User: The target is an NTF2 domain-containing protein from Ecdysozoa.

Target sequence: MNFNPNFEEIGNAFIQHYYSKFDVQDPAARSSGLSDLYDPMNSYMTFEGVQVKGRDSILQKFAALPFRMIQRAITKTDCQPLPDGSILVAVIGQLKVVSFSF

Starting nanobody, numbered sequentially along the chain: QVQLVESGGGLVQAGGSLRLSCAASGNILPINVMGWYRQTPGSQRELVATIPLDGVNSAGNTNYVDSVKGRFTISGDNAKNTVYLQMSSLKPEDTAVYYCNLLQYDTRRPEDYRYWGQGTQVTVSS

Predicted complex (target, then binder):
């Protein structure tokens, strides 16, 4: 058992950092800013019921999103330490987006 | 690999104000939280306030111990890797050694690292 005693501080700092890179206006900046936060092979992301695997595919999905302005209001960030020293974080909030379609 | 330099402590009358500063230098990782802890003799260090450096300009994730809420304000300057603690309405029970702290997380090696400053004395007289 190797629970991280700093799980809440680290989890909250991770979430702040993650959304500071996600909620940018420029899709290229979003992809570059998030790149180090995903594993090349074993990260998964599900959006609208469709699962994507691996860093490059996930970043490609994020770059293709038509979101040009993101307003995020986090209601709660809830952190759970795991026995291997990792941290499970659940984030609940509201999201407003401005998108362009042509 | 990280150095923390504190300043701003001293002696002040009850009801007065002080501003502490802590500058971090060295290998500062993007996922981090800085803050202030305090300690009186015979006690463990107590969390006072924290702020994530990467989110410093957004300021959304500050955290305070209940006894200082409304009296202390933590803020930061991400460009200088510096955090500040503005202490107002000081009480004798705020007397302690105040320590700057940096906790950071390395995503390349899922490990965290905690660093401490040398401490600065704050004394509040009645």
């Amino acid at each position: 058992m190797n629970f991280n005693p700093n799980f809440e501080e680290i989890g909250n700092a991770f979430i702040q950092h993650y959304y500071s890179k996600f909620d940018v206006q420029d899709p290229a900046a979003r992809s570059s800013g998030l790149s180090d936060l995903y594993d090349p092979m074993n990260s998964y992301m599900t959006f609208e019921g469709v699962q994507v695997k691996g860093r490059d595919s996930i970043l490609q999905k994020f770059a293709a999103l038509p979101f040009r302005m993101i307003q995020r209001a986090i209601t709660k960030t809830d952190c759970q330490p795991l026995p291997d020293g990792s941290i499970l974080v659940a984030v609940i909030g509201q999201l407003k987006v401005v998108s362009f379609s042509f | 690999q990280v150095q923390l330099v504190e300043s701003g402590g001293g002696l002040v009358q009850a009801g007065g104000s002080l501003r502490l500063s802590c500058a971090a230098s060295g290998n500062i990782l993007p996922i981090n939280v800085m803050g202030w802890y305090r300690q009186t003799p015979g006690s463990q260090r107590e969390l006072v306030a924290t702020i994530p450096l990467d989110g410093v300009n957004s300021a959304g994730n500050t955290n305070y111990v209940d006894s200082v809420k409304g009296r202390f304000t933590i803020s930061g300057d991400n460009a200088k890797n510096t955090v500040y603690l503005q202490m107002s309405s000081l009480k004798p029970e705020d007397t302690a050694v105040y320590y700057c702290n940096l906790l950071q997380y390395d995503t390349r090696r899922p490990e965290d690292y905690r660093y401490w400053g040398q401490g600065t004395q704050v004394t509040v007289s009645s």

Reply: Every structure and every effect on binding here is a computational prediction, not a measurement.

User: In which direction does I31T + L103F push predicted binding?

Reply: Sharply downward. In the starting nanobody, Ile31 in CDR1 rests on the target's helical Ala13, Phe14 and His17, while Leu103 in CDR3 lies against the target's Asn6, Glu9 and Ile10. The variant has no reliable pose. Threonine may be too polar or phenylalanine too bulky, but their effects cannot be separated.

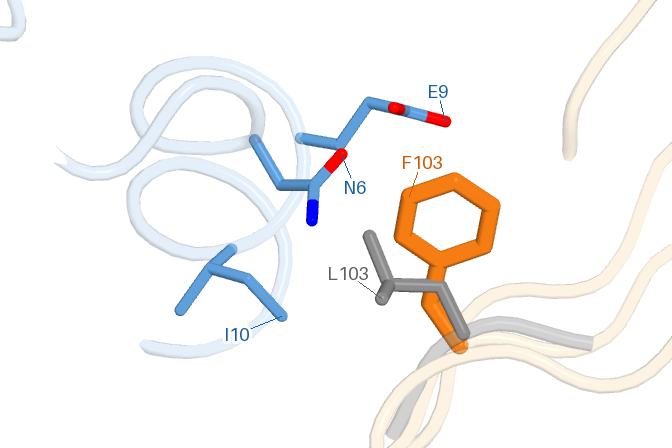
L103F overlaid on the earlier pose near Asn6, Glu9 and Ile10, with the old side chain gray, the new one orange and target residues blue. Each close-up shows one of several predicted models, with close polar atoms joined by dashes; some don't hold up in repeat predictions, and the text doesn't count them.

User: Would the T107L + R108W variant be expected to bind weaker than the parent sequence, or stronger?

Reply: Stronger, most likely. In CDR3, Thr107 only grazes the target and Arg108 makes no lasting contact. Now Leu107 meets the target's Phe14 and Leu37, while Trp108 lies on its Leu37, Tyr38 and Asp39 and hydrogen-bonds to its Asp36 backbone. The binder's Tyr105 and Pro110 also gain contacts along the target's Gly85 to Ile87 strand. Covering more hydrophobic surface plausibly helps, and the pair becomes part of the parent sequence.

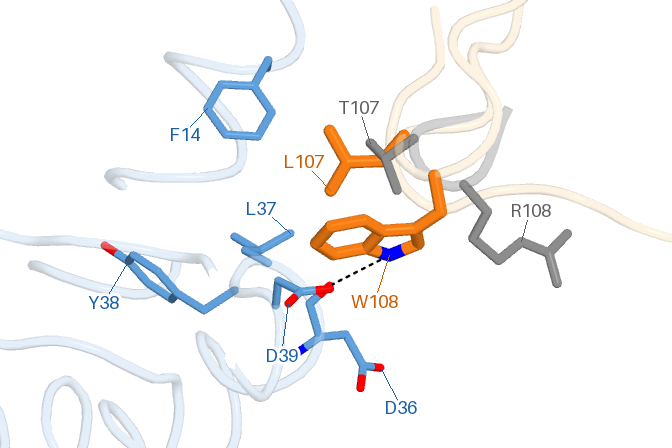
T107L + R108W near the target's Phe14 and Asp36 to Asp39, with the old binder overlaid on the new pose.

User: How does L103A + Y105N + D112E fare in the predictions against that new parent sequence?

Reply: Far worse. Leu103 and Tyr105 in CDR3 both press on the target's Ile10, with the tyrosine also touching its Ile87 and hydrogen-bonding to its Gly85 backbone. The binder's Asp112 bonds to the target's Asn6. No credible pose remains, perhaps because shrinking both large side chains uncovers Ile10.

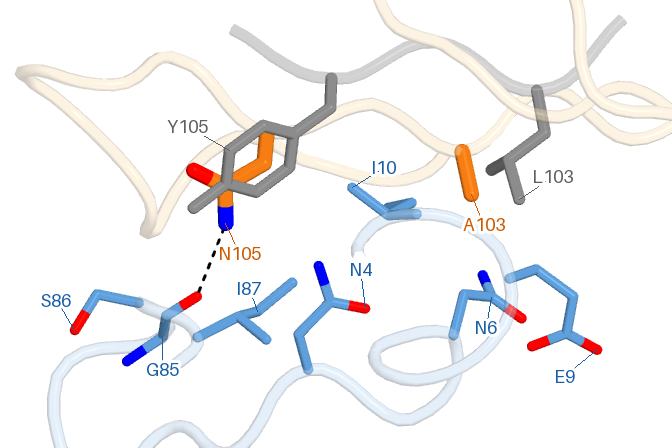
L103A + Y105N near the target's Asn6, Ile10, Gly85 and Ile87.

User: Is N57S + Y105I a stronger or weaker predicted binder than the parent sequence?

Reply: Much weaker. Position 57 in CDR2 has no stable contact either way. The binder's Ile105 keeps the target's Ile10 but loses Ile87 and the bond to Gly85, and the binder's Pro110 leaves the target's Ser86. Tyrosine's reach and hydroxyl seem to matter beyond simple hydrophobicity.

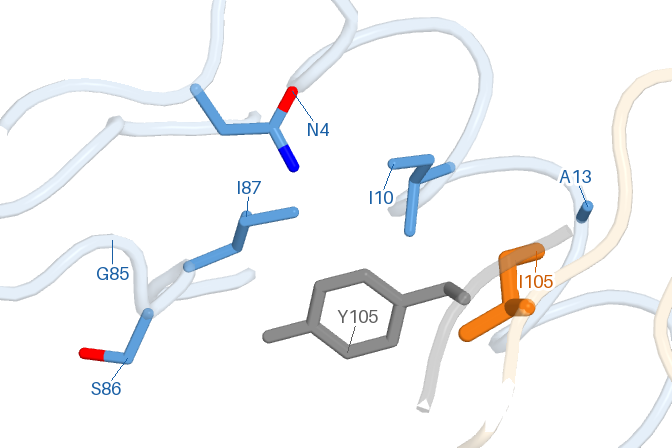
Y105I near the target's Ile10, Gly85 and Ile87.

User: Which way does I31V + Y105N move predicted binding?

Reply: Downward. The binder's shorter Val31 keeps the target's Ala13 and Phe14 but misses His17. Its Asn105, like isoleucine, touches Ile10 while losing the target's strand. Either loss could contribute.

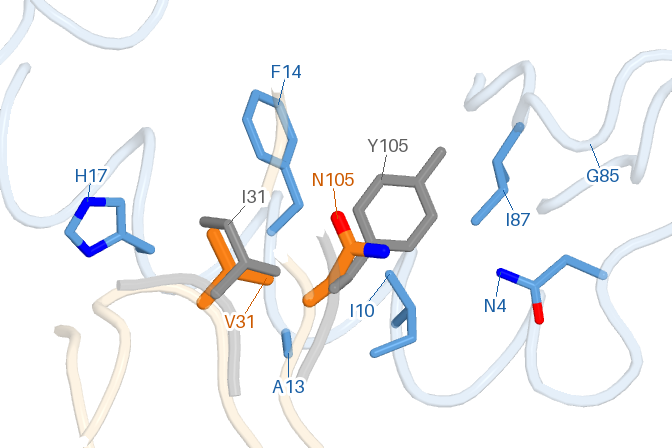
I31V + Y105N near the target's Ile10, Phe14, His17 and Gly85.

User: Would V33N + L107G be expected to bind weaker or stronger?

Reply: Far weaker, most likely. Val33 in CDR1 leans on the target's Glu9, and the binder's Leu107 covers the target's Phe14 and Leu37. The variant finds no dependable pose. Glycine removes a hydrophobic side chain and loosens the loop, a plausible cause, though this round does not isolate it.

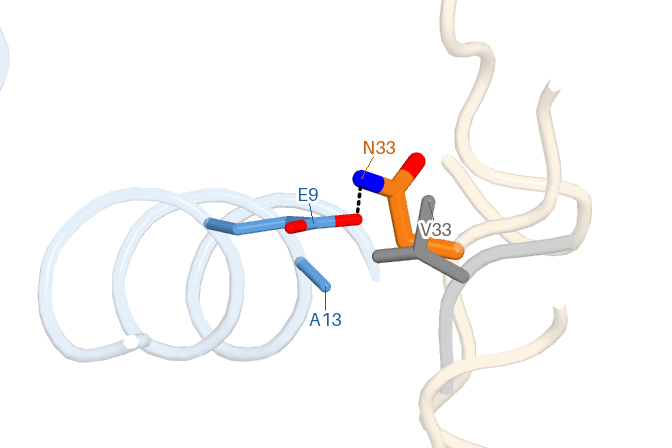
V33N beside the target's Glu9 and Ala13.

User: Briefly, how does V56G + N57F fare in the predictions?

Reply: About equally. Position 56 in CDR2 goes from brushing the target's Ser20 to brushing its Gln16. The binder's Phe57 settles on the target's Gln16, Tyr19 and Ile74, where asparagine had no regular contact. The added packing brings no net predicted gain, so the parent sequence stays.

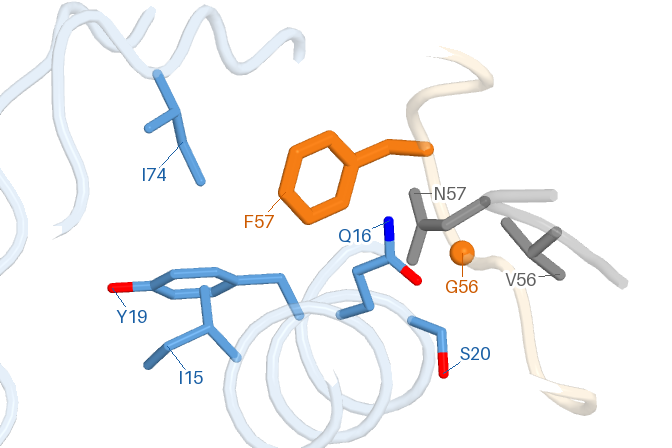
V56G + N57F near the target's Gln16, Tyr19, Ser20 and Ile74, with the old binder overlaid on the new pose.

User: Is G55S + W108R + R114K predicted to be stronger or weaker?

Reply: Much weaker. Gly55 in CDR2 has no lasting contact, Trp108 in CDR3 covers the target's Leu37 to Asp39, and the binder's Arg114 bonds to the target's Asn6 and forms a salt bridge with its Glu9. With no trustworthy pose for the variant, the contacts cannot show which mutation is responsible.

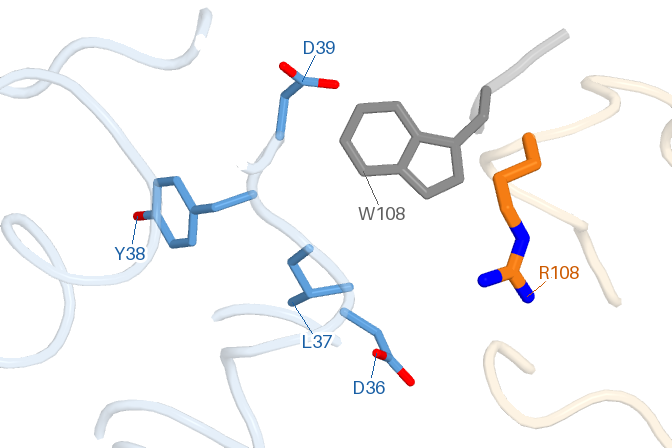
W108R near the target's Asp36, Leu37, Tyr38 and Asp39.

User: In which direction does V33N + R114L push predicted binding?

Reply: Nowhere; it stays about level, and the parent sequence is kept. The binder's Leu114 gives up arginine's links to the target's Asn6 and Glu9, while its Asn33 adds a hydrogen bond to Glu9, possibly compensating. Asn33 is thus tolerated here, which points toward L107G as the problem in round six.

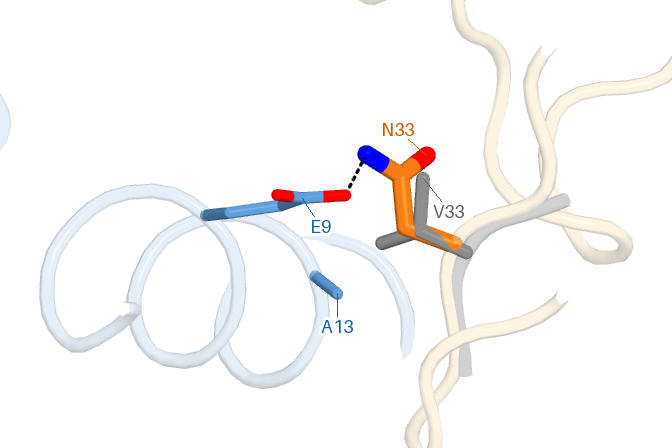
V33N next to the target's Glu9 and Ala13.

User: Would L107F + R114P be expected to bind weaker or stronger?

Reply: Much weaker, most likely. The binder's Phe107 keeps the target's Leu37 but loses Phe14. Its Pro114 makes no steady contact, and its Leu103 slips off the target's Glu9. Losing Arg114 was tolerable last round, so a poorly fitting ring or proline's backbone constraint may be the cost.

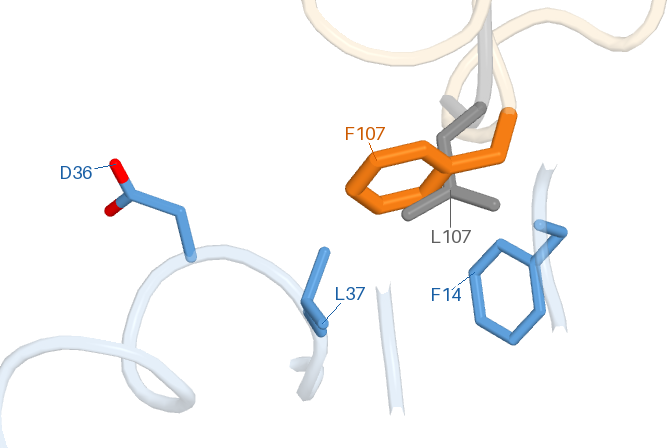
L107F near the target's Phe14, Asp36 and Leu37.

User: How does I31T + Y105W compare in the predictions?

Reply: It fares far worse, and the pose shifts. The binder's Thr31 only skims the target's His17 and Leu37. Its Trp105 keeps Ile10 but leaves the target's strand for Ala13, Phe14 and His17, the patch that the binder's Ile31 held. A new salt bridge from the binder's Asp54 to the target's Lys21 does not offset the rearrangement.

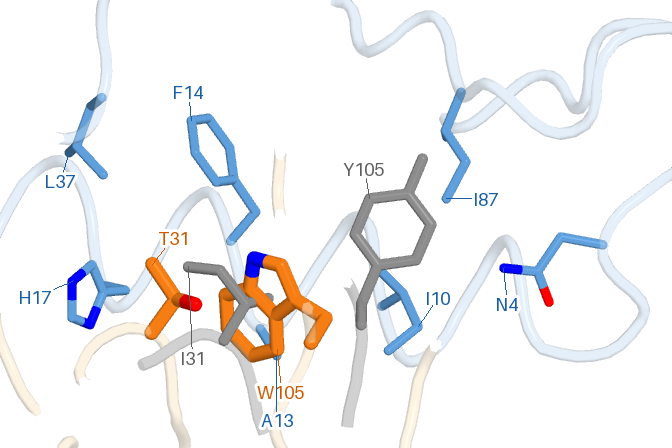
I31T + Y105W near the target's Ile10, Ala13, Phe14 and His17.

User: Is L53S + D112S a stronger or weaker predicted binder?

Reply: Stronger, and both mutations join the parent sequence. Position 53 in CDR2 has no stable contact before or after. In CDR3, Asp112 bonds only to the target's Asn6, whereas Ser112 bonds to Asn4 and Asn6 and nestles against Ile10. A small, neutral hydroxyl may suit this partly hydrophobic spot better than a charge, though L53S could help indirectly.

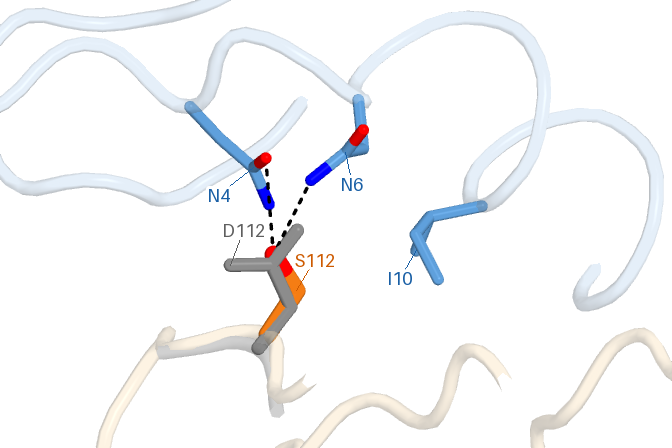
D112S near the target's Asn4, Asn6 and Ile10.

User: Which way does V33Y + S112T push predicted binding?

Reply: Downward. The binder's Tyr33 lies against the target's Glu9 and Ala13, which valine only grazes in this parent sequence. Its Thr112, however, keeps the bond to the target's Asn4 while losing Asn6 and Ile10. The extra methyl may spoil a snug fit, although the tyrosine could also be costly.

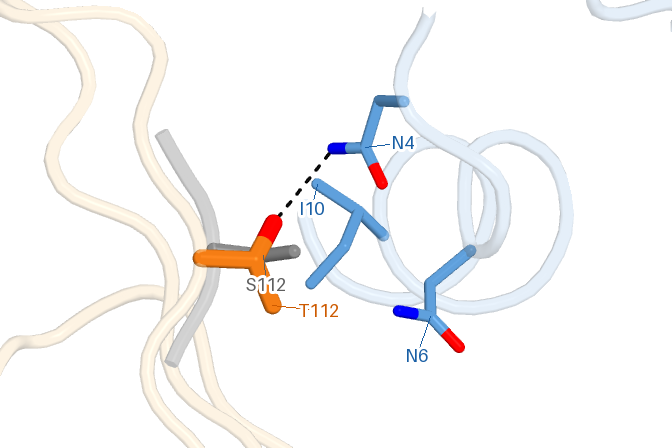
S112T near the target's Asn4, Asn6 and Ile10.

User: Would L107M + P110S be expected to bind weaker or stronger?

Reply: Probably neither; roughly equal, so the parent sequence stands. In CDR3, Met107 covers the target's Phe14 and Leu37 as leucine does, and Ser110 sits on its Gly85 and Ser86 as proline does. The binder's Ser112 loses contact with the target's Asn6 and Ile10 without an evident penalty, so those contacts alone may not explain the last round.

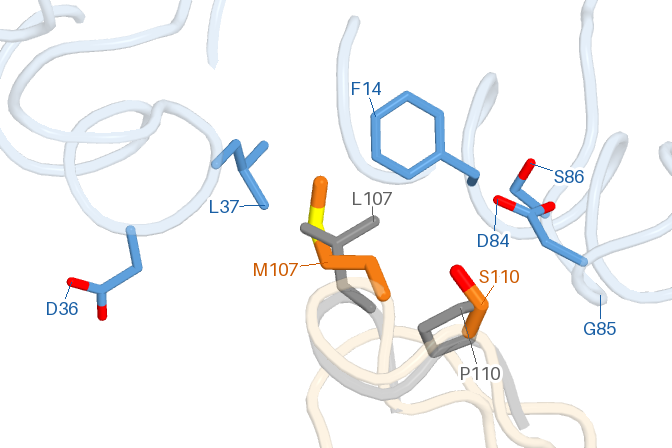
L107M + P110S near the target's Phe14, Leu37, Gly85 and Ser86.

User: How does I31R + Y105W fare in the predictions?

Reply: Worse. The binder's Arg31 abandons the target's Ala13, Phe14 and His17 for a salt bridge with Asp36. Its Trp105 touches the target's Ile10 and Ala13 but again loses the strand. The new charge pair apparently cannot repay the lost packing and backbone bond.

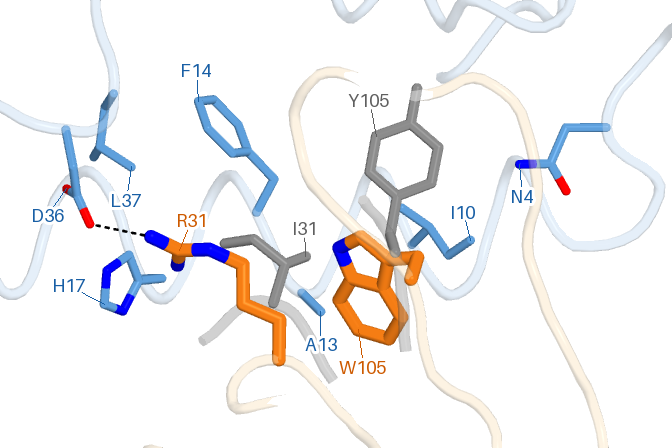
I31R + Y105W near the target's Ile10, Ala13, Phe14, His17 and Asp36.

User: Is P30I + D54A + W108R predicted to be stronger or weaker?

Reply: Stronger, and all three carry forward. In CDR1, Ile30 rests on the target's His17, which proline hardly reaches. In CDR2, Ala54 trades aspartate's hydrogen bond to His17 for packing on the target's Gln16 as well as His17. Nonpolar cover of this helix may be the benefit. The binder's Arg108 loses tryptophan's contacts and its Leu107 leaves the target's Leu37, so Trp108 is dispensable in this combination.

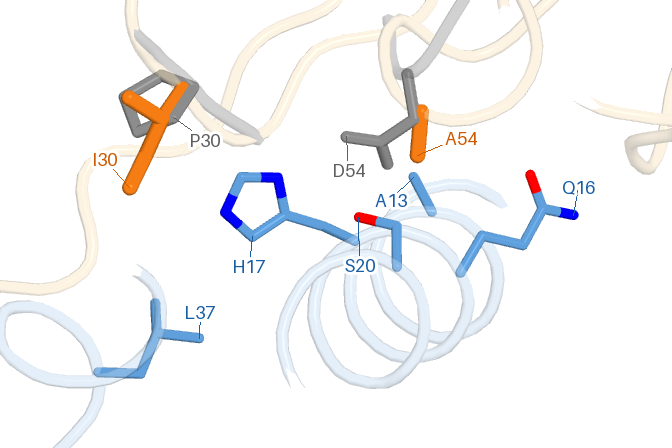
P30I + D54A near the target's Gln16 and His17.

User: In which direction does L103I + L107F + S112E push predicted binding?

Reply: Steeply downward. All three sit in CDR3: Ile103 loses the target's Glu9, Phe107 leaves its Phe14 for Asp36 and Leu37, and Glu112 keeps its Asn6 but loses Asn4 and Ile10. No single cause stands out, although phenylalanine at 107 has now missed Phe14 in both appearances.

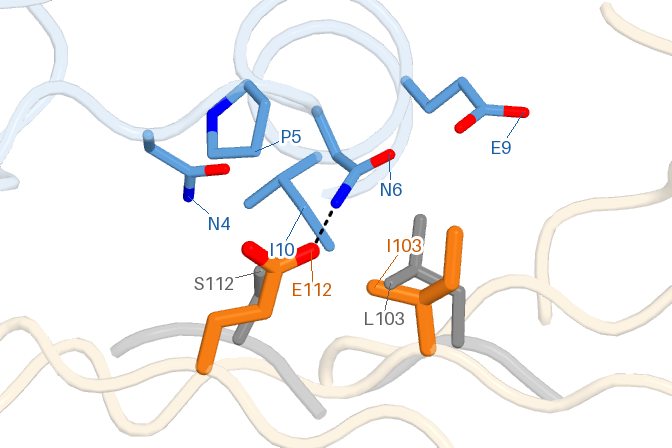
L103I + S112E near the target's Asn4, Asn6, Glu9 and Ile10.

User: Would V33K + T50W be expected to bind weaker or stronger?

Reply: Far weaker, most likely. The binder's Lys33 replaces valine's packing on the target's Glu9 with a salt bridge. In CDR2, Thr50 brushes Glu9, while Trp50 has no consistent target contact. These contacts do not explain the drop; tryptophan's bulk might disturb the nanobody's own loops.

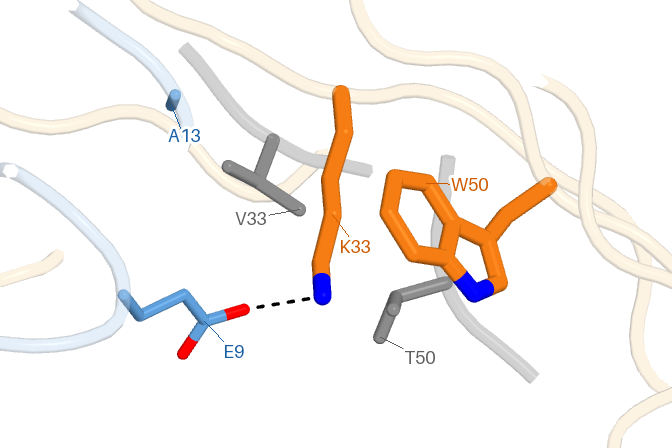
V33K + T50W near the target's Glu9 and Ala13.

User: Which design is best overall?

Reply: The one from round sixteen, with a confident modelled interface and far better predicted binding than the start. It carries P30I + L53S + D54A + T107L + D112S, with position 108 back to arginine.

Final sequence: QVQLVESGGGLVQAGGSLRLSCAASGNILIINVMGWYRQTPGSQRELVATIPSAGVNSAGNTNYVDSVKGRFTISGDNAKNTVYLQMSSLKPEDTAVYYCNLLQYDLRRPESYRYWGQGTQVTVSS

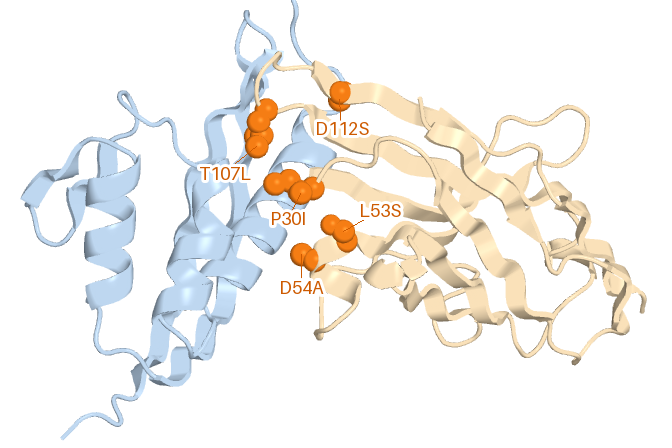
The final complex, with the target pale blue, the binder pale orange and side chains that differ from the start as orange spheres.

User: What does this target want from a binder?

Reply: The predictions favor close, mostly nonpolar cover of the target's helix from Glu9 to His17, though mutations always came in groups and individual roles are inferred. The core appears to be the binder's Ile31 on the target's Ala13, Phe14 and His17, its Leu103 on Ile10, and its Tyr105, which spans Ile10 and Ile87 and bonds to the Gly85 backbone. Every variant replacing one of these three fares worse.

Around that core, the predictions favor leucine or methionine at binder position 107 against the target's Phe14, nonpolar Ile30 and Ala54 beside the target's His17, and a small serine at 112 by the target's Asn4 and Asn6. The binder's Val33 and Arg114 meet the target's Glu9, but both can be replaced together, and positions 108 and 110 also allow some change.

The predictions argue against glycine or phenylalanine at binder position 107, larger side chains at 112, and trading core packing for a salt bridge.